# A nanobody against a TOBE domain, mutation by mutation

A threonine in one strand of the target offers a partner both its hydroxyl group and its backbone. Glutamines, small residues and charged side chains surround it. The target is a TOBE domain-containing protein from Gammaproteobacteria, and the binder is a nanobody. Every structure and every verdict on binding here comes from computation, not from experiment.

Target sequence: MPQISARNQFLGRVTGLNLGPINAEVSVDIGGGDRMTALITRGSVENLGLQEGSEVQALVKASSVIIVAGEPKLKLSARNQLRGTVADCRKGAVNGEITLQLAGGKTVTATITNASIDALALKEGDPAVAVIKSSSVILGVAL

Starting nanobody: EVQLVESGGGLVQAGGSLRLSCVASGITLADKILAWYRQPPGNERDWVATIIRDKTMYADSVKGRFTVSRDNAKNTLYLQMNSLEPEDTATYYCWDDTNNIWGQGTLVTVSS

Predicted starting complex, target first:
């Protein structure tokens, strides 16, 4: 049985570490030409034993994913802007889900309000961007 | 407990066909986002095909030759591979994208 409720789980490999005094930016190659940046503490880097080449899981809650229809018309401070096409879009009772497929075949799912789904007017096949703050990315390593 | 087990790989001549199976235990495959990936010798794992509910999507290199399907009664994901080429030689992996679970892989070798 799966142990983790985060809808977005990306197997990847650490390609870089930019260490600050308190925090670190960790760059992760998730395949298909896509990369993710996680902002985590230095303590977490040490506890996880992260270095270039480390295999990691990048975890992102569906509610932490912002969907932009087409291409953003603003420059965004969020470090993760994953381009894809709409593979599925569904309303639920209160919130719905949008799933994008990335160039490498992996998917990204966002949970957003039904009103936002209506406002975005996205259809299957439409281009969209998943926008994720680096601080919203959790990194894990296998035990 | 949760396992995806691929089978159906083997040696086949160019132009031939194979059907791969991925049987799940410990989970049901209905409602899951499921995919096939392949890893050619000495290369990275590449996406092949995805099935989401009733929609299928394919990498350009396999469109028209490969068909992904699902049999919910048998809890099995299939990949029908036709018109095989030597470049299709790879270990093929079943992937549950919803739960982030890989199978162990099945080797396909296409000879000239």
């Amino acid at each position: 049985m799966p142990q983790i409720s985060a809808r977005n789980q990306f197997l990847g490999r650490v390609t870089g570490l930019n260490l600050g005094p308190i925090n670190a930016e960790v760059s992760v190659d998730i395949g298909g030409g896509d990369r993710m940046t996680a902002l985590i503490t230095r303590g977490s880097v040490e506890n996880l034993g992260l270095q270039e080449g480390s295999e990691v899981q990048a975890l992102v809650k569906a509610s932490s994913v912002i969907i932009v229809a087409g291409e953003p018309k603003l420059k965004l401070s969020a470090r993760n802007q994953l381009r894809g096409t709409v593979a599925d879009c569904r309303k639920g009772a209160v919130n719905g889900e949008i799933t994008l497929q990335l160039a490498g075949g992996k998917t990204v799912t966002a949970t957003i309000t039904n009103a936002s789904i209506d406002a975005l007017a996205l259809k299957e096949g439409d281009p969209a961007v998943a926008v994720i703050k680096s601080s919203s990315v959790i990194l894990g390593v296998a035990l | 407990e949760v396992q995806l087990v691929e089978s159906g790989g083997g040696l086949v001549q160019a132009g031939g066909s194979l059907r791969l199976s991925c049987v799940a235990s410990g989970i049901t495959l209905a409602d899951k986002i499921l995919a096939w990936y392949r890893q050619p010798p000495g290369n990275e794992r590449d996406w092949v095909a995805t099935i989401i509910r009733d929609k299928t999507m394919y990498a350009d290199s396999v469109k028209g030759r490969f068909t992904v399907s699902r049999d919910n009664a048998k809890n099995t994901l299939y990949l029908q591979m036709n018109s095989l080429e030597p470049e299709d030689t790879a270990t093929y992996y079943c992937w549950d994208d919803t739960n982030n679970i890989w199978g162990q892989g099945t080797l396909v070798t296409v000879s000239s």

Numbering runs sequentially along each chain, without an antibody scheme, and all mutations are in the binder.

At the start, binder D97 in CDR3 hydrogen-bonds to that threonine, T107, and binder N100 to target Q9 and Q57. In CDR2, T50 hydrogen-bonds to target Q101, R53 lies against target R90, K55 forms a salt bridge with target E124, and M57 rests on target A87 and Q101. Framework residues Y37 and W47 meet the target around G104. Each step is compared with the incumbent, the best design so far.

## Step 1: N99R and N100F

What happens when neighboring CDR3 asparagines become arginine and phenylalanine? Predicted binding is weaker, and the starting design stays. N99 only grazes target P2, but N100 makes hydrogen bonds to target Q9 and Q57 that a phenyl ring cannot. The variant has no reliable pose, so blaming that loss is only an inference.

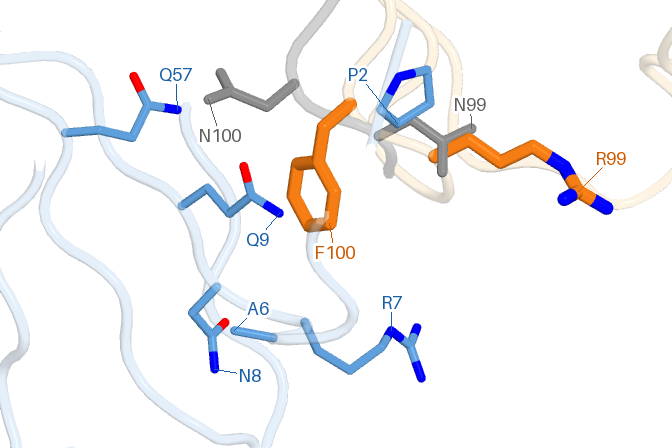
N100F and N99R near target P2, Q9 and Q57, with old side chains gray, new ones orange and target residues blue. Throughout, dashed lines are the polar contacts of just the one model drawn; the description keeps to bonds found in a majority of the models.

## Step 2: T50L, R53Q, D97E and N99V

How do T50L and R53Q in CDR2 fare alongside D97E and N99V in CDR3? The set underperforms in silico and is dropped. Leucine lacks the hydroxyl that T50 offers target Q101, a possible cost, but the binder's placement is uncertain and the mutations cannot be judged separately.

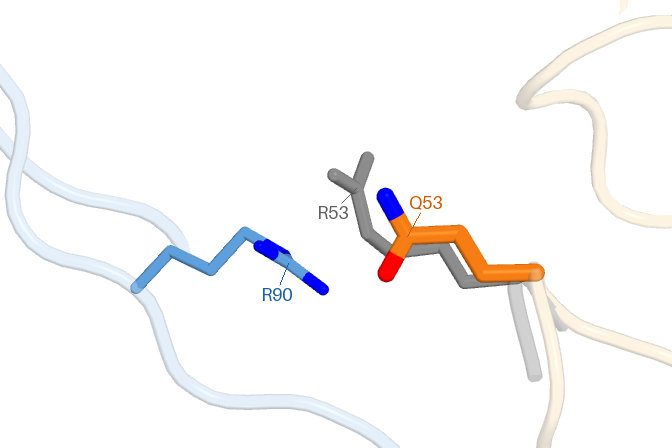
R53Q beside target R90, with the variant laid onto the incumbent's pose.

## Step 3: D54T and D97E

What comes of changing a CDR2 aspartate to threonine and a CDR3 aspartate to glutamate? Predicted binding is stronger, and both mutations enter the incumbent. Position 54 has no lasting target contact before or after. E97 keeps the hydrogen bonds to the backbone and side chain of target T107 and now also packs against it. Binder I52 gains contact with target D88, and binder W95 with target K106. Glutamate's extra methylene plausibly improves the fit, though this step does not isolate it.

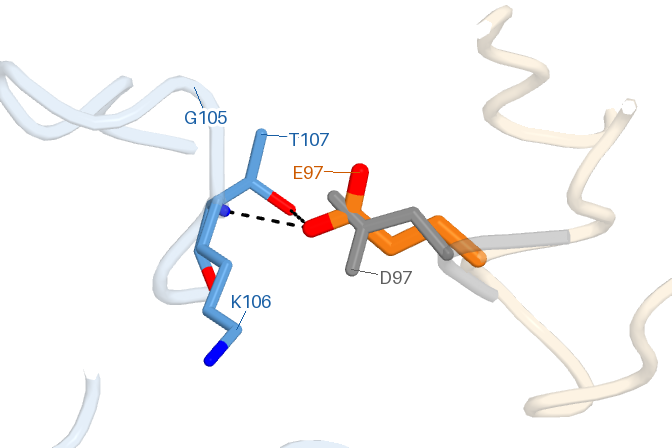
D97E with target G105, K106 and T107.

## Step 4: K55H and N99S

How does histidine at CDR2 position 55 combine with serine at CDR3 position 99? The pair underperforms in silico and is set aside. The salt bridge to target E124 becomes a hydrogen bond, while serine touches target P2 as asparagine does. Binder W95 also leaves target K106. Giving up the charge pair may be part of the cost in this background.

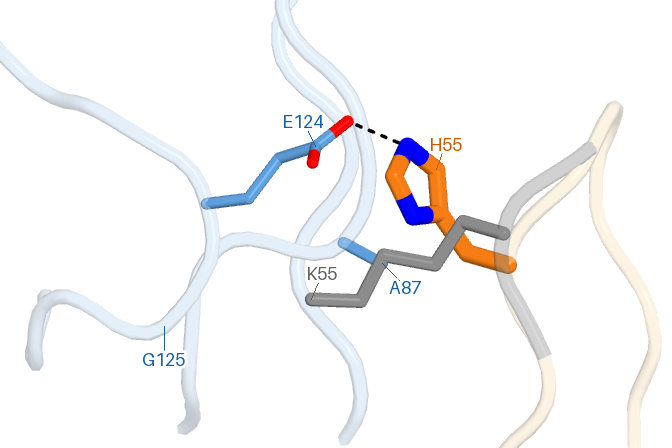
K55H near target A87, E124 and G125.

## Step 5: E97R

What does reversing the charge at CDR3 position 97 do? Predicted binding is far weaker, so E97 stays. The glutamate fits against target T107 and hydrogen-bonds to it, whereas the variant finds no dependable pose. Arginine is longer and donates hydrogen bonds where glutamate accepts them, so it probably mismatches this strand. Target K106 may repel it too.

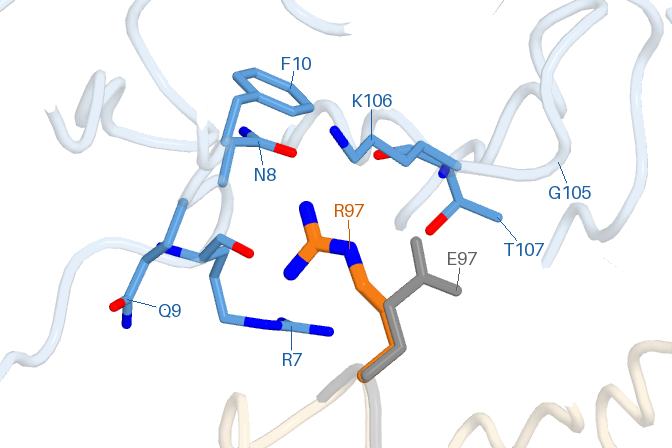
E97R overlaid on the incumbent's pose, near target R7, Q9, K106 and T107.

## Step 6: I52R

How does arginine compare with isoleucine at CDR2 position 52? It underperforms in silico by a wide margin and is discarded. I52 packs against target A87 and D88. Arginine could in principle pair with that aspartate, yet no trustworthy complex emerges. The likely reading is that this spot suits a compact, nonpolar side chain.

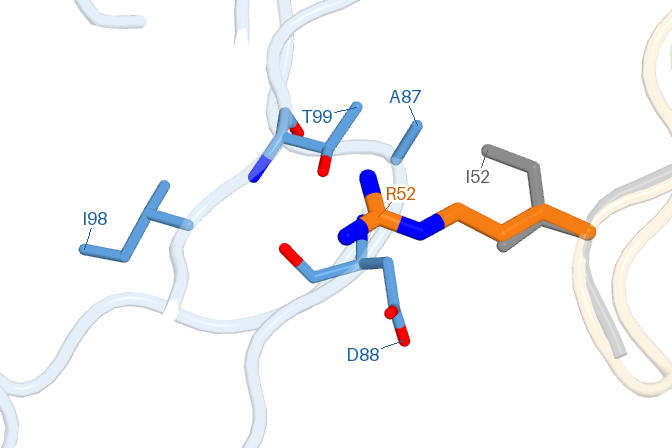
I52R placed on the incumbent's pose, with target A87, D88 and T99.

## Step 7: I33L, R53Y, W95S and N100F

What follows from mutating all three CDRs at once? Predicted binding is much weaker, and the incumbent holds. I33 in CDR1 only brushes the target, but R53 now forms a salt bridge with target D88, W95 leans on target K106, and N100 hydrogen-bonds to target Q9. The replacements remove the charge, ring and amide involved. With no credible pose, the loss cannot be divided among them.

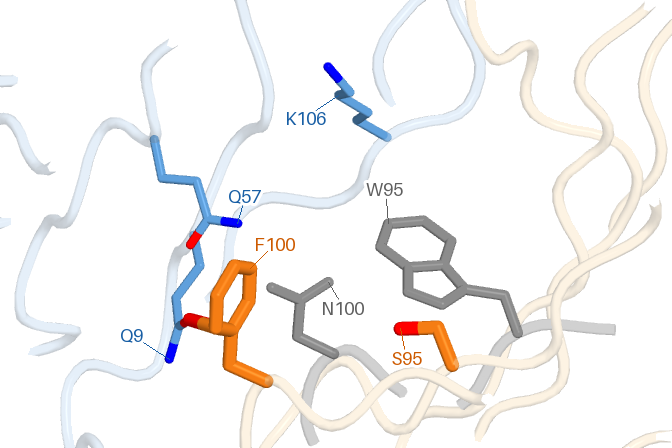
N100F and W95S with target Q9, Q57 and K106.

## Step 8: I52V and N100Q

What if CDR2 position 52 loses a carbon and CDR3 position 100 gains one? The variant underperforms in silico and is not kept. V52 still touches target A87 and D88. Q100 stays against target Q9 but loses the hydrogen bond to it, and binder W95 parts from target K106. Either loss could contribute.

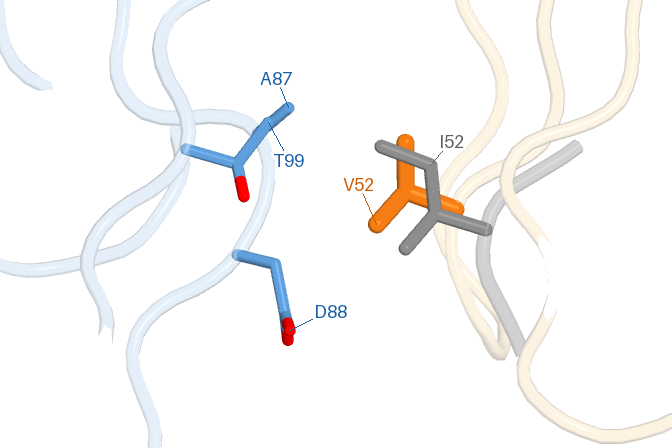
I52V beside target A87, D88 and T99.

## Step 9: D31Y, I33M, T50L and R53Y

How does the design respond to D31Y and I33M in CDR1 with T50L and R53Y in CDR2? The result is far weaker predicted binding, and none is retained. The original CDR1 residues have little contact to lose. In CDR2, the mutations remove the hydroxyl that bonds to target Q101 and the charge that pairs with target D88. That may explain why the variant cannot be placed reliably, as may the added bulk.

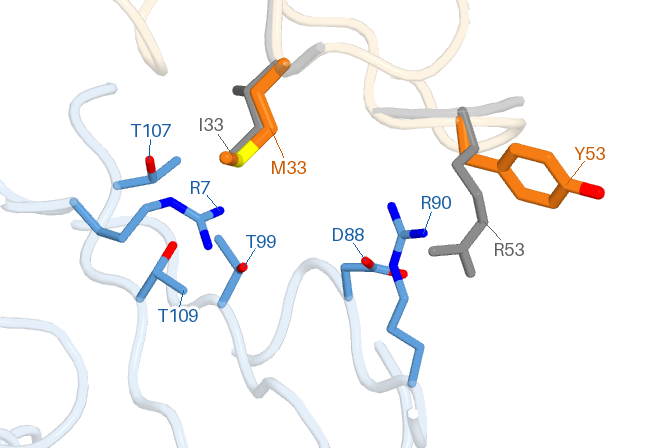
R53Y and I33M superimposed on the incumbent's pose, near target D88, R90, T99, T107 and T109.

## Step 10: R53K, M57F, E97V and N99R

Where do R53K and M57F in CDR2 lead when joined by E97V and N99R in CDR3? Together they underperform heavily in silico, leaving the incumbent in place. Lysine preserves the charge facing target D88, but valine cannot reproduce glutamate's hydrogen bonds to target T107. Larger groups also replace the residues touching target A87, Q101 and P2. No convincing pose is available to separate these effects.

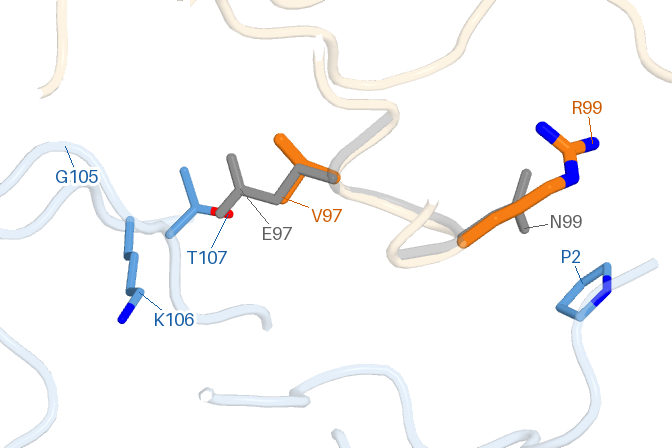
E97V and N99R laid onto the incumbent's pose, with target P2, K106 and T107.

## Step 11: I52V, K55H, M57A and N99S

What do three shorter side chains in CDR2 and a serine in CDR3 bring? This design outperforms the incumbent in silico and replaces it. V52 keeps target A87 but releases D88. H55 packs against target A87 and E124, with a hydrogen bond to the latter replacing lysine's salt bridge. A57 touches only target Q101, and S99 stays on target P2.

Elsewhere, binder I33 settles onto target T107 and binder T50 bonds to the backbone of target G105, while binder W47 leaves target Q101. K55H and N99S underperform as a pair in step 4, so the smaller neighbors may let CDR2 seat differently.

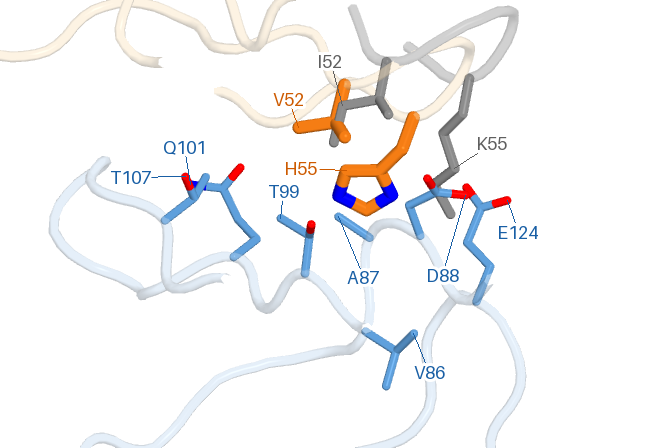
K55H and I52V among target A87, D88, T99, Q101 and E124.

## Step 12: H55L

What is the effect of leucine at CDR2 position 55? Predicted binding becomes far weaker, and H55 remains. Histidine both packs and hydrogen-bonds at target E124, while the leucine variant has no well-defined pose. Lysine and histidine can each offer that carboxylate a polar partner, which suggests that hydrocarbon alone is insufficient here.

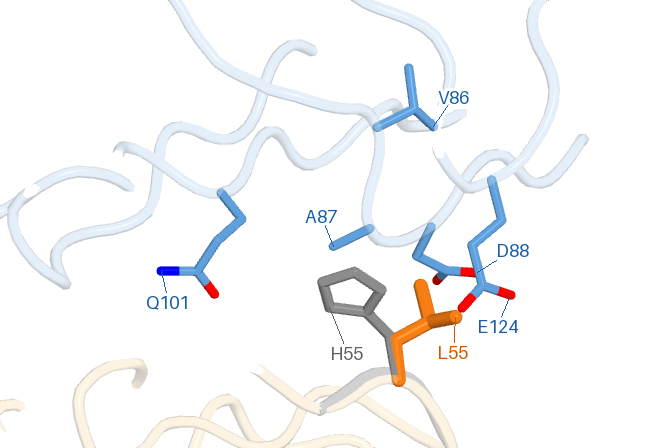
H55L overlaid on the incumbent's pose, near target V86, A87 and E124.

## Step 13: A57M

What happens when methionine returns to CDR2 position 57? The variant greatly underperforms in silico, so alanine stays. Both residues touch target Q101, and the only contact lost is between binder W95 and target K106, which hardly explains so large a drop. This single mutation does show that alanine matters in this background, perhaps by leaving room for binder H55.

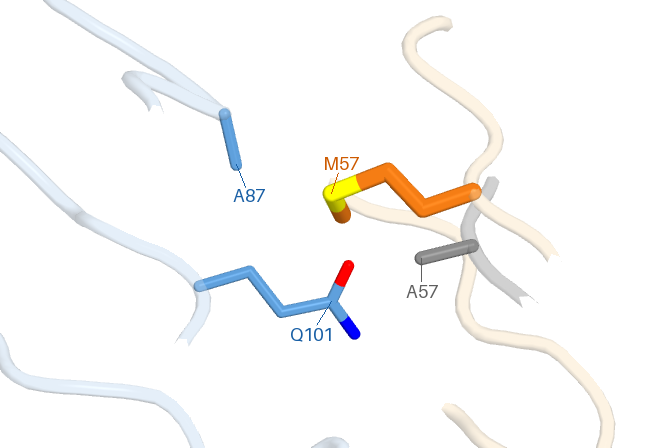
A57M with target A87 and Q101.

## Step 14: H55K and A57M

And if lysine and methionine return to CDR2 together? Predicted binding is weaker, and the incumbent is unchanged. M57 spans target A87 and Q101 again, but K55 only skims the area around target E124. Binder W47 and V52 regain target Q101 and D88 respectively, while binder T50 loses its bond to target G105 and binder S99 leaves target P2. The drop is milder than with A57M alone, suggesting that positions 55 and 57 influence each other.

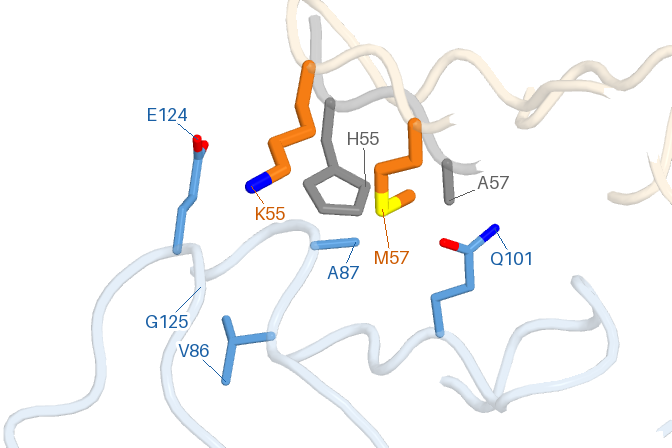
H55K and A57M near target A87, Q101 and E124.

## Step 15: E97S

How does serine fare at CDR3 position 97? It underperforms glutamate in silico and is not adopted. E97 packs against target K106 and T107 and hydrogen-bonds to the latter, whereas S97 holds no stable contact. Binder W95 loses target K106 as well. Serine can form hydrogen bonds but appears too short to make them here.

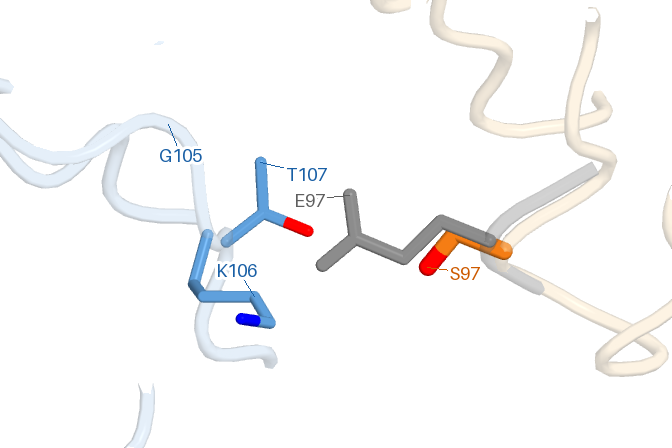
E97S beside target G105, K106 and T107.

## Step 16: I27L

Does swapping isoleucine for its isomer in CDR1 make a difference? Predicted binding is essentially unchanged, and the incumbent keeps I27. Neither side chain engages the target consistently. Binder S99 slips off target P2 at no evident cost.

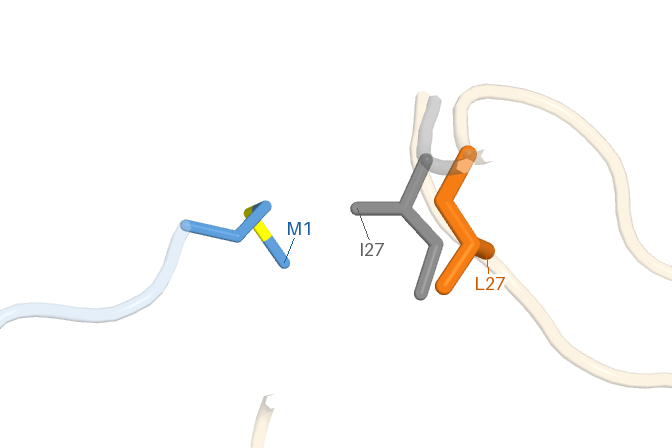
I27L with target M1.

## Step 17: N100Q

What does lengthening the amide at CDR3 position 100 do by itself? Predicted binding is stronger, and Q100 joins the incumbent. Where N100 hydrogen-bonds to target Q9, glutamine lies against Q9 and bonds to target Q57. Binder V52 gains target T99, while binder W95 and S99 lose target K106 and P2. The same mutation is part of an underperforming pair in step 8, so the value of its extra reach seems to depend on the surrounding sequence.

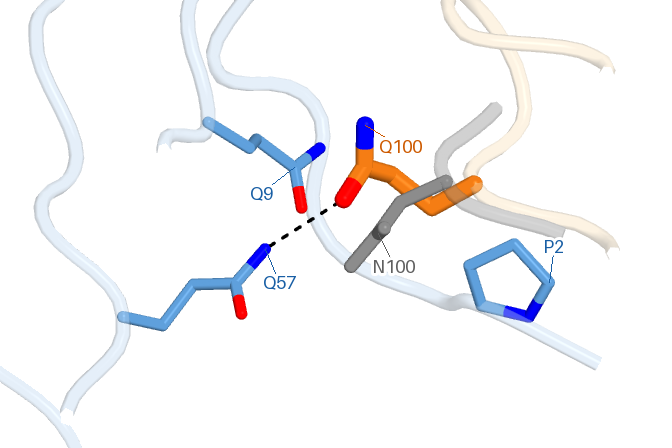
N100Q with target P2, Q9 and Q57.

## The resulting design

The best design overall carries I52V, D54T, K55H, M57A, D97E, N99S and N100Q. Its predicted binding is far stronger than that of the start, although confidence in the modelled interface is only moderate.

Final nanobody: EVQLVESGGGLVQAGGSLRLSCVASGITLADKILAWYRQPPGNERDWVATIVRTHTAYADSVKGRFTVSRDNAKNTLYLQMNSLEPEDTATYYCWDETSQIWGQGTLVTVSS

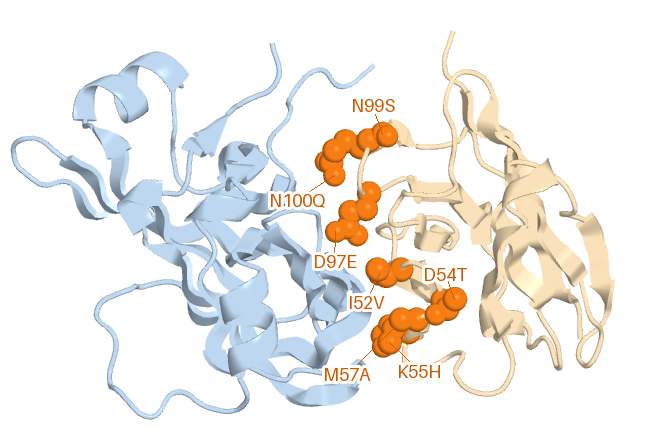
The whole final complex, with the target pale blue, the binder pale orange and side chains that differ from the start as orange spheres.

## What this target wants from a binder

In CDR3, the predictions favor polar side chains with enough reach: glutamate at 97 to hydrogen-bond with target T107 and, in the final background, glutamine at 100 to meet target Q9 and Q57.

In CDR2, they favor a compact nonpolar residue at 52 against target A87 and T99, and histidine at 55 against target A87 and E124, paired with alanine at 57 beside target Q101. The histidine's hydrogen bond is absent from the final model, so its polar role is uncertain. Binder T50 bonds to the backbone of target G105, binder R53 pairs with target D88, and binder V2, I33 and W47 add packing, though none of these is tested alone.

The predictions disfavor arginine at binder positions 52 and 97, serine at 97, leucine at 55, and methionine at 57 alongside H55. They also suggest judging mutations in context, since one that underperforms in one combination can belong to another with stronger predicted binding.